# Nanobody variants against an Agaricomycetes glutathione peroxidase

Target, glutathione peroxidase from Agaricomycetes: MAAKDLVESAIQENKVTVFSKSFCPYCKAAKSLFATNFPDVKLTVYELDQRDDGGDIQSYLAEKTGQRTVPNIFINQKHIGGNDSVQALHKKGELATLVA

Starting nanobody (VHH), numbered sequentially along the chain: QVQLQESGGGLVQPGGSLRLSCAASGLTSDNYIIGWFRQAPGKEREFVAMIDLLWDITDYADSVKGRFTISRDNGKNTVYLQMDSLKPEDTAVYYCAAMRKNPIDYGDEDKYDSWGQGTQVTVSS

The predicted pose of the binder on its target:
């Protein structure tokens, strides 16, 4: 499956999609934020460091969003950003609204 | 100007504990990473631990995971490195350093703009 098709299907079919690298502490922090505060919300995670097509996916995400870094997070088909973005939304109470 | 001053070094027996402090001044926001590095005699300086001051996100070198804990004072810019279960291999000069979070390659010493003077830690039988 081409990277574009995989990314677009993941974003379209899932409420929360996280493109991640398993060793990254900011990726771990973002995933932990969701697991701790929204345990009933399904989190769909792609660990790009554990996939042969991880580089292609990351390149497509950079083209699509302008963001080259992980975590790269989508909620309700909208590009949210990285860990700083979801932490800030959560602090304001807005993340709860998005995932409701 | 960010200025950093380490303290708390000393001589300790294997299995002992020591707590290092890094007093940071001149930080203009919480958007900084404070890192600890160490340099043993004849070795290159190596990453030990980091804390992201905005979110308190931490990471550690594999050689110290489970033994060292980085933390900070509430509302203050003093960062601590609690070192437990010390080994002779931990003998080094320990430095704290600061970088603005962008870029976020916290393991690369070249990304750190400000450095303390270092504090000696010696673990000896």
């Amino acid at each position: 499956m081409a990277a574009k098709d995989l990314v677009e299907s993941a974003i379209q079919e899932n409420k929360v999609t996280v493109f991640s690298k398993s060793f990254c502490p900011y990726c771990k922090a973002a995933k932990s934020l969701f697991a701790t505060n929204f345990p009933d919300v399904k989190l769909t995670v792609y660990e790009l460091d554990q996939r042969d097509d991880g580089g292609d996916i990351q390149s497509y995400l950079a083209e699509k969003t302008g963001q080259r870094t992980v975590p790269n997070i989508f909620i309700n088909q909208k590009h949210i950003g990285g860990n700083d973005s979801v932490q800030a939304l959560h602090k304001k109470g807005e993340l709860a609204t998005l995932v409701a | 100007q960010v200025q950093l001053q380490e303290s708390g070094g000393g001589l300790v027996q294997p299995g002992g504990s020591l707590r290092l402090s890094c007093a940071a001044s001149g930080l203009t926001s919480d958007n900084y990473i404070i890192g600890w590095f160490r340099q043993a005699p004849g070795k290159e300086r190596e990453f030990v631990a980091m804390i992201d001051l905005l979110w308190d996100i931490t990471d550690y070198a594999d050689s110290v995971k489970g033994r060292f804990t980085i933390s900070r004072d509430n509302g203050k810019n003093t960062v601590y490195l609690q070192m437990d279960s010390l080994k002779p291999e931990d003998t080094a000069v320990y430095y704290c350093a600061a970088m603005r979070k962008n870029p976020i390659d916290y393991g690369d010493e070249d990304k750190y703009d400000s450095w303390g003077q270092g504090t000696q830690v010696t673990v000896s039988s």

Nothing here has been made or assayed, and all structures and binding effects are computed predictions.

## Mutant 1: I57L

With I57L in CDR2, the nanobody is predicted to bind far more weakly. The original isoleucine rests against the target's P25, Y26 and A29, while the mutant cannot be placed reliably. Leucine has the same volume but branches farther from the backbone, so shape probably matters here. The starting sequence remains the working design.

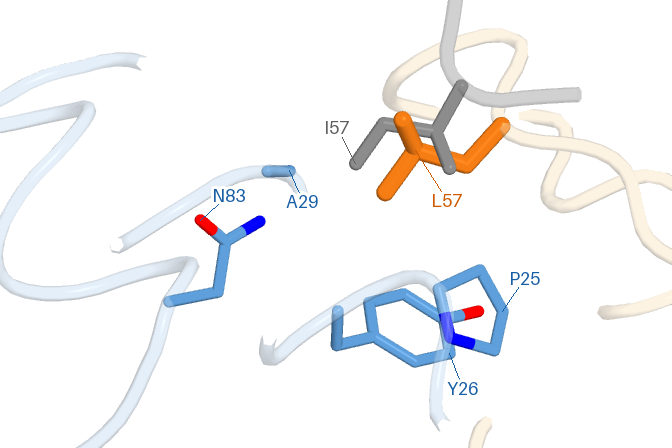
I57L beside target P25, Y26, A29 and N83, with the old side chain in gray, the new one in orange and target residues in blue. Throughout, dashed lines are the polar contacts of just the one model drawn; the discussion ignores those that don't recur across predictions.

## Mutant 2: K101F

K101F, in CDR3, scores far below the working design. The lysine lies against target Y26 and forms a salt bridge with target D84. Phenylalanine cannot pair with that carboxylate, which may be why no dependable binding mode emerges. K101 stays.

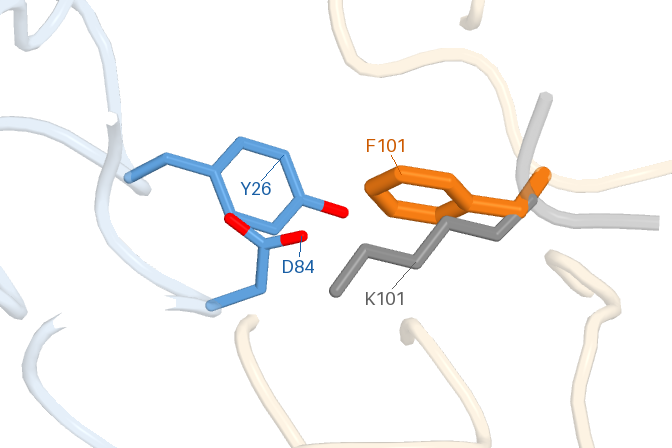
K101F with target Y26 and D84.

## Mutant 3: K101Y

Predicted binding is reduced by K101Y, and the nanobody's placement is again uncertain. Tyrosine offers a hydroxyl that could hydrogen-bond to target D84, but it apparently cannot stand in for a positive charge. The change is dropped.

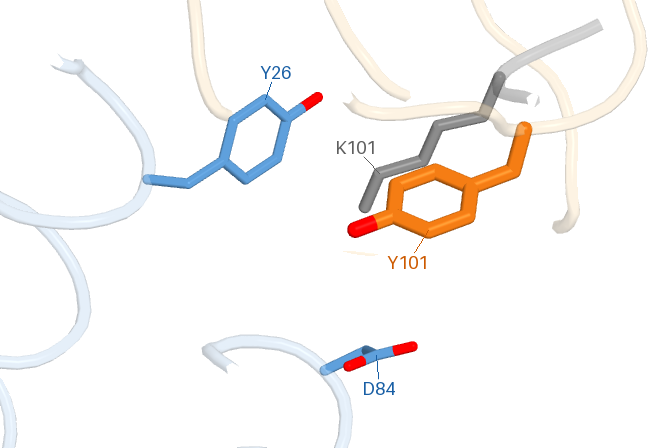
K101Y alongside target Y26 and D84.

## Mutant 4: W55N

The modelled interface deteriorates with W55N in CDR2. Tryptophan donates a hydrogen bond to target D84 and leans on Q87 in the same helical region, whereas the mutant has no trustworthy orientation. Asparagine can also donate hydrogen bonds, but likely lacks the reach and broad surface of the indole. W55 is retained.

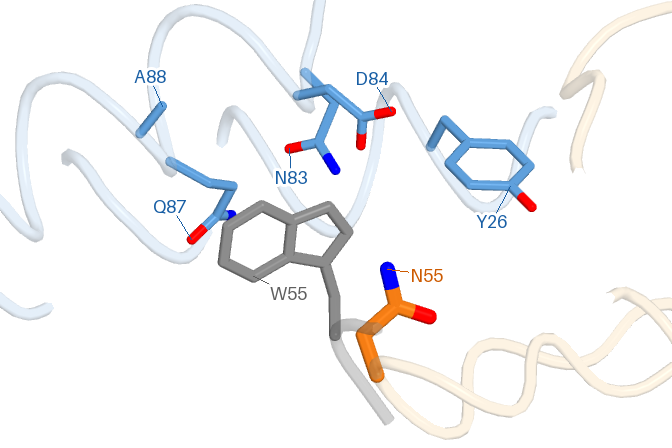
W55N near target Y26, N83, D84, Q87 and A88.

## Mutant 5: Y106F

Y106F, in CDR3, leaves predicted binding essentially unchanged. Either ring sits against the target's P25 and Y26, suggesting that the hydroxyl contributes little. With no gain, the working design keeps tyrosine.

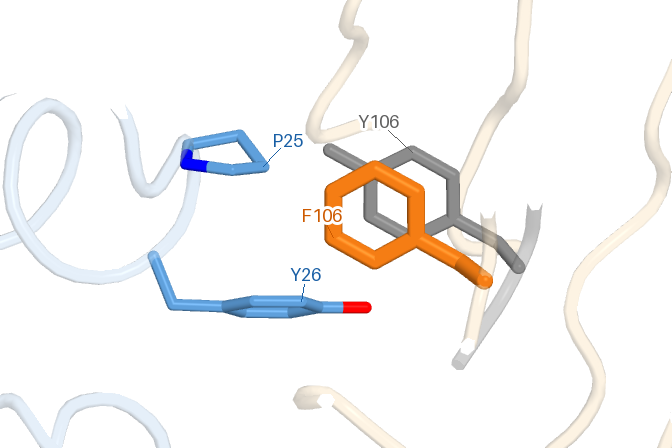
Y106F with target P25 and Y26.

## Mutant 6: D59S, K101A, Y106N

Combining D59S in CDR2 with K101A and Y106N in CDR3 gives a mutant predicted to bind far more weakly. Before the changes, D59 touches target P25, K101 pairs with target D84, and Y106 covers target P25 and Y26. With all three shortened, no convincing complex forms. Losing the charge and the ring could both matter, but the effects cannot be separated, and none of the changes is kept.

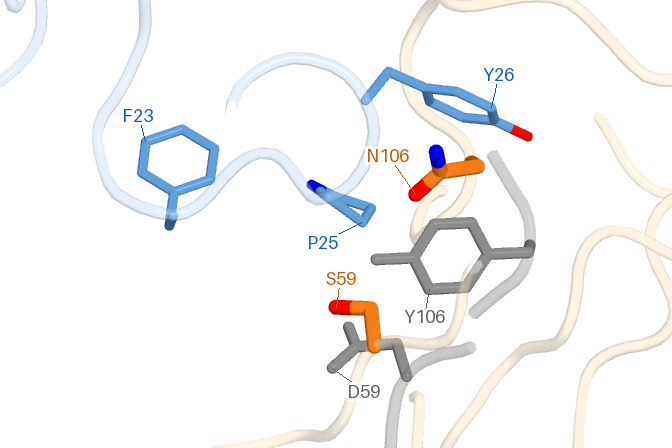
Y106N and D59S near target F23, P25 and Y26.

## Mutant 7: M50F

M50F, in CDR2, scores about level with the working design. Methionine only grazes target Y26, while phenylalanine lies against both P25 and Y26. The added contact brings no evident benefit, and M50 stays.

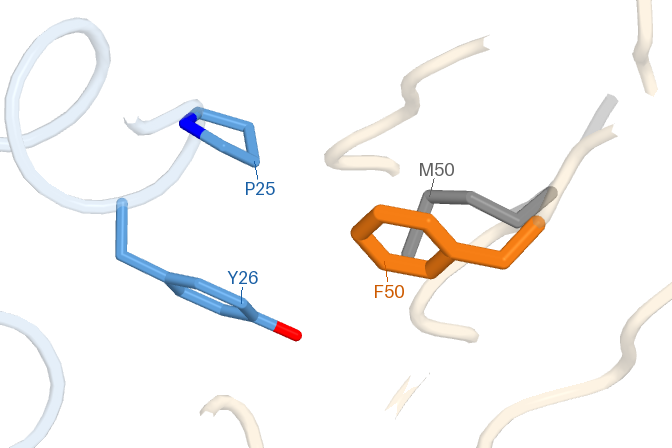
M50F beside target P25 and Y26.

## Mutant 8: I57V

The modelled interface improves with I57V. Valine holds on to the target's P25 and Y26 but gives up A29, and the binder's W55 gains contact with target A88 and K91. Removing one carbon while keeping the branch next to the backbone may let CDR2 settle more closely on the target. This mutant becomes the working design.

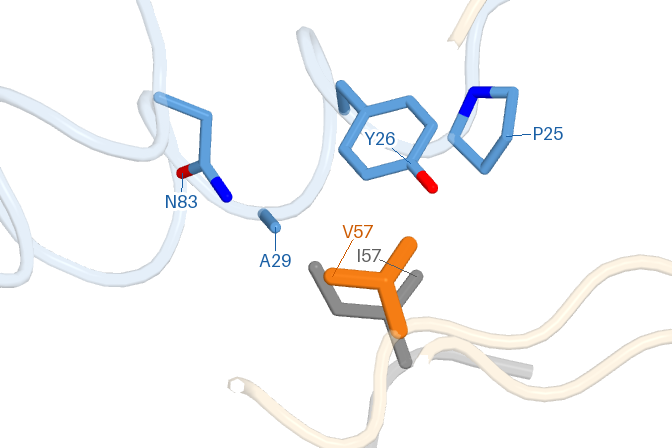
I57V with target P25, Y26, A29 and N83.

## Mutant 9: V57I, P103E, G107L

Restoring isoleucine with V57I, together with P103E and G107L in CDR3, reduces predicted binding. I57 regains target A29, but the binder's W55 loses target A88 and K91. Glutamate at 103 gives up proline's contact with target Y26, although the binder's I104 and Y106 now meet that ring. Neither glycine nor leucine at 107 engages the target steadily. Undoing the valine probably accounts for some of the decline, and the whole set is dropped.

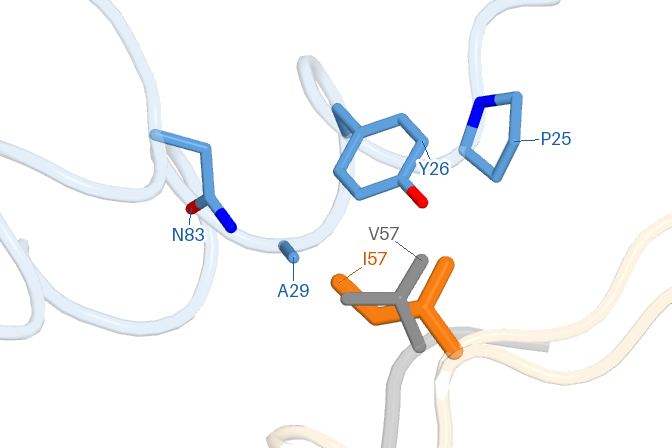
V57I among target P25, Y26, A29 and N83.

## Mutant 10: Y106T

The Y106T mutant is predicted to bind far more weakly. In the working design the tyrosine rests on target P25, and with threonine the complex is no longer well defined. Since phenylalanine is tolerated, the likely requirement is a large, flat ring against the proline. Y106 stays.

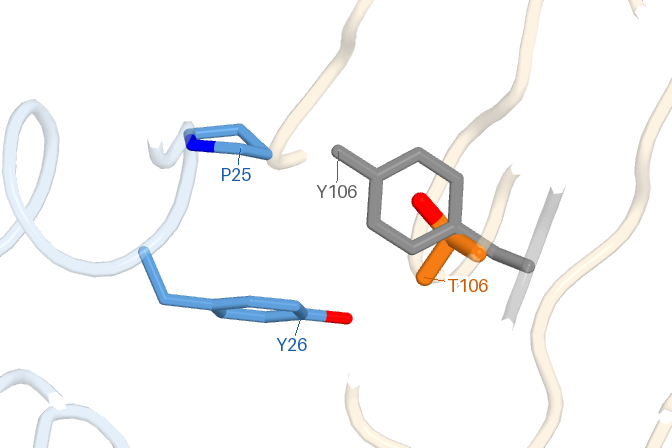
Y106T next to target P25 and Y26.

## Mutant 11: D52M

Predicted binding is greatly reduced by D52M in CDR2. The aspartate touches and hydrogen-bonds to target Y26, while sitting close to the like charge of target D84. Methionine removes that potential repulsion, yet the mutant finds no reliable placement. The short hydrogen-bond acceptor seems worth its electrostatic cost, and D52 is kept.

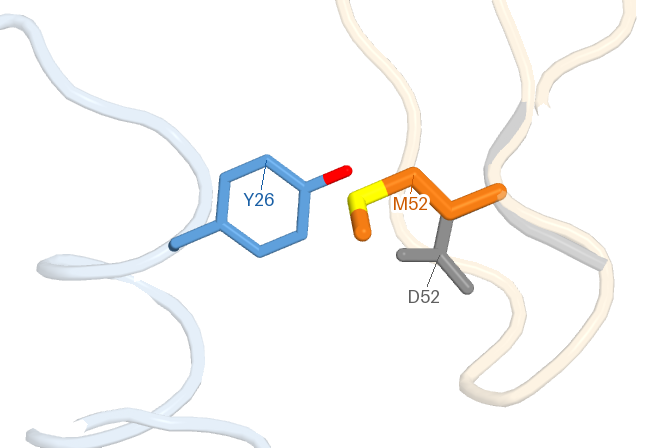
D52M, laid onto the earlier design's pose, with target Y26.

## Mutant 12: I33V, V57R, D59E

I33V in CDR1, with V57R and D59E in CDR2, scores far below the working design. Of the original residues, I33 just brushes target Y26, V57 fits against target P25 and Y26, and D59 touches target P25. The mutant's orientation is unresolved. A long, charged arginine in valine's nonpolar spot is a plausible cause, though it is not tested alone. All three changes are discarded.

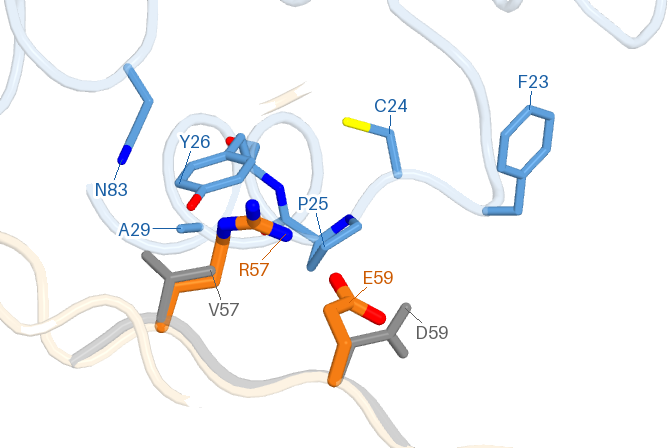
V57R and D59E, laid onto the earlier design's pose, near target F23, C24, P25, Y26, A29 and N83.

## Mutant 13: V57I, P103Y, G107R

With V57I, P103Y and G107R together, the modelled interface deteriorates. Isoleucine again reaches target A29, and the binder's W55 loses target K91. Y103 does not keep proline's contact with target Y26, though the binder's Y106 picks one up, and R107 finds no lasting partner. The pattern resembles mutant 9, with blame again hard to divide between positions. The working design stands.

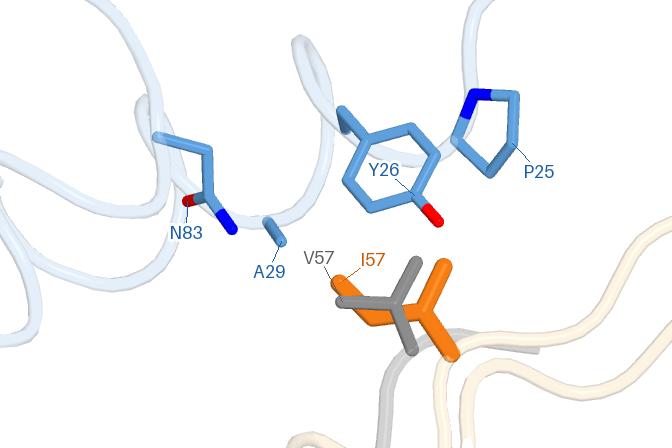
V57I with target P25, Y26, A29 and N83.

## Mutant 14: V57F

V57F is predicted to bind far more weakly. Valine's fit against target P25 and Y26 gives way to a complex that cannot be modelled with confidence. Taken with the leucine and isoleucine results, this suggests a tight space that suits a small, β-branched side chain. V57 remains.

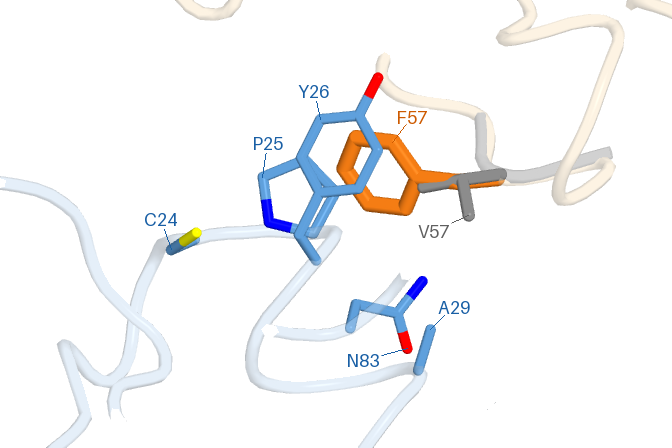
V57F, laid onto the earlier design's pose, beside target C24, P25, Y26, A29 and N83.

## Mutant 15: K101R

Predicted binding is improved by K101R. Arginine keeps the salt bridge to target D84 but not lysine's contact with target Y26, and the binder's D52 is no longer close to D84. The guanidinium group may pair better with the carboxylate while letting the two acids sit apart. This fits the poorer results with uncharged residues here, and R101 joins the working design.

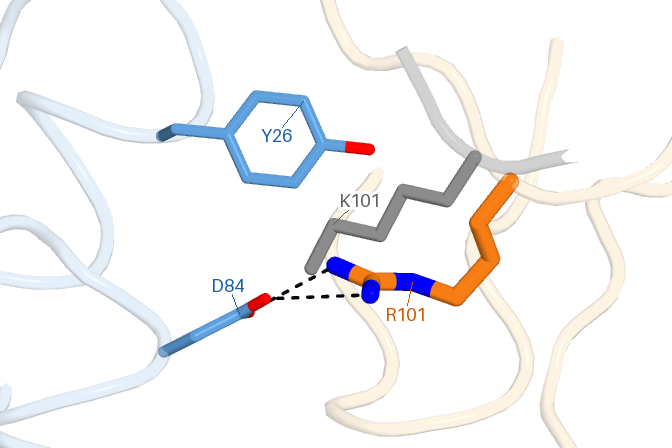
K101R with target Y26 and D84.

## Mutant 16: T58L, P103L, G107L

The mutant carrying T58L in CDR2 and P103L and G107L in CDR3 is predicted to bind more tightly. L58, like the threonine, only skims target P25, and position 107 still has no stable contact. L103 preserves proline's contact with target Y26, which glutamate and tyrosine did not, so an aliphatic side chain may suit that spot. The contacts are much as before and do not explain the gain or single out one change. All three are carried forward.

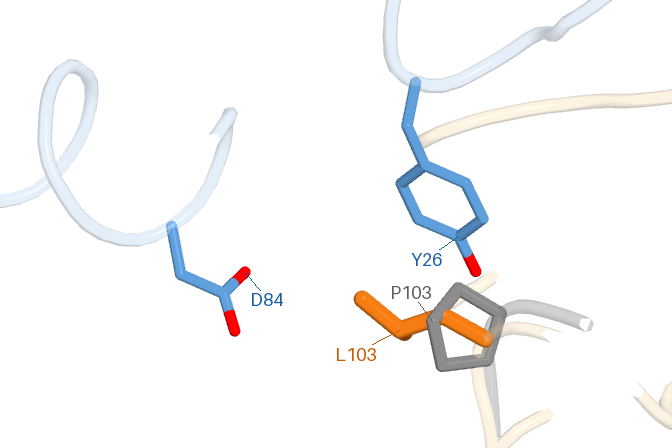
P103L near target Y26 and D84.

## Mutant 17: I33L, D52Y, L58F

Together, I33L, D52Y and L58F score far below the working design. I33 and L58 lie at the fringes of target Y26 and P25, respectively, while D52 hydrogen-bonds to Y26. No credible binding mode is found for the mutant. Replacing the aspartate is the likeliest cause, given mutant 11, but the other changes may contribute. None is adopted.

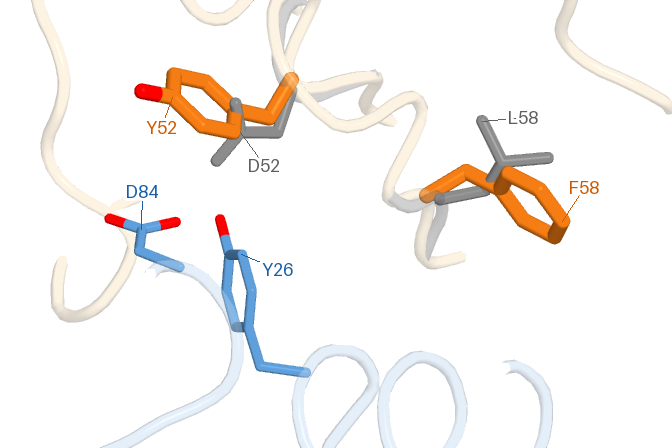
D52Y and L58F, laid onto the earlier design's pose, with target Y26 and D84.

## The resulting design

Mutant 16 is the best design overall, differing from the start by I57V, T58L, K101R, P103L and G107L. It scores far above the starting nanobody, and its interface is predicted with moderate confidence.

Final sequence: QVQLQESGGGLVQPGGSLRLSCAASGLTSDNYIIGWFRQAPGKEREFVAMIDLLWDVLDYADSVKGRFTISRDNGKNTVYLQMDSLKPEDTAVYYCAAMRRNLIDYLDEDKYDSWGQGTQVTVSS

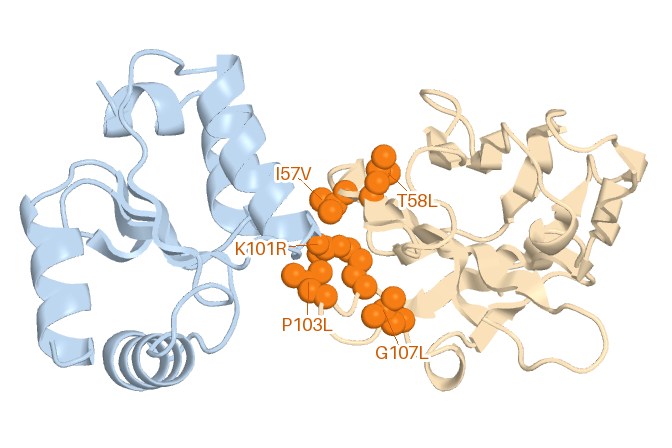
The whole final complex, with the target in pale blue, the binder in pale orange and side chains that differ from the start as orange spheres.

## What the target wants from a binder

The predictions favor a close fit around the target's P25 and Y26. In the final model, the binder's M50, D52, V57 and L103 surround Y26, while V57, D59 and Y106 meet P25, and V57 also reaches target A29. Binder position 52 does best with aspartate, which hydrogen-bonds to Y26. Position 57 favors small, β-branched valine, and position 106 an aromatic ring, with or without a hydroxyl. Proline or leucine at 103 maintains contact with Y26, although leucine's own benefit is not isolated.

The other anchor is target D84. The models favor a positive side chain at binder position 101 to pair with it, arginine over lysine. They also favor tryptophan at 55, which hydrogen-bonds to D84 and spreads over target Q87, A88 and K91.

The predictions argue against leucine or phenylalanine at 57, uncharged rings at 101, small polar residues at 55 or 106, and replacing D52 with a bulkier neutral residue. Extra contact alone, as with M50F, need not help. The binder's framework K65 lies near the like charge of target K28, a possible liability that remains untested.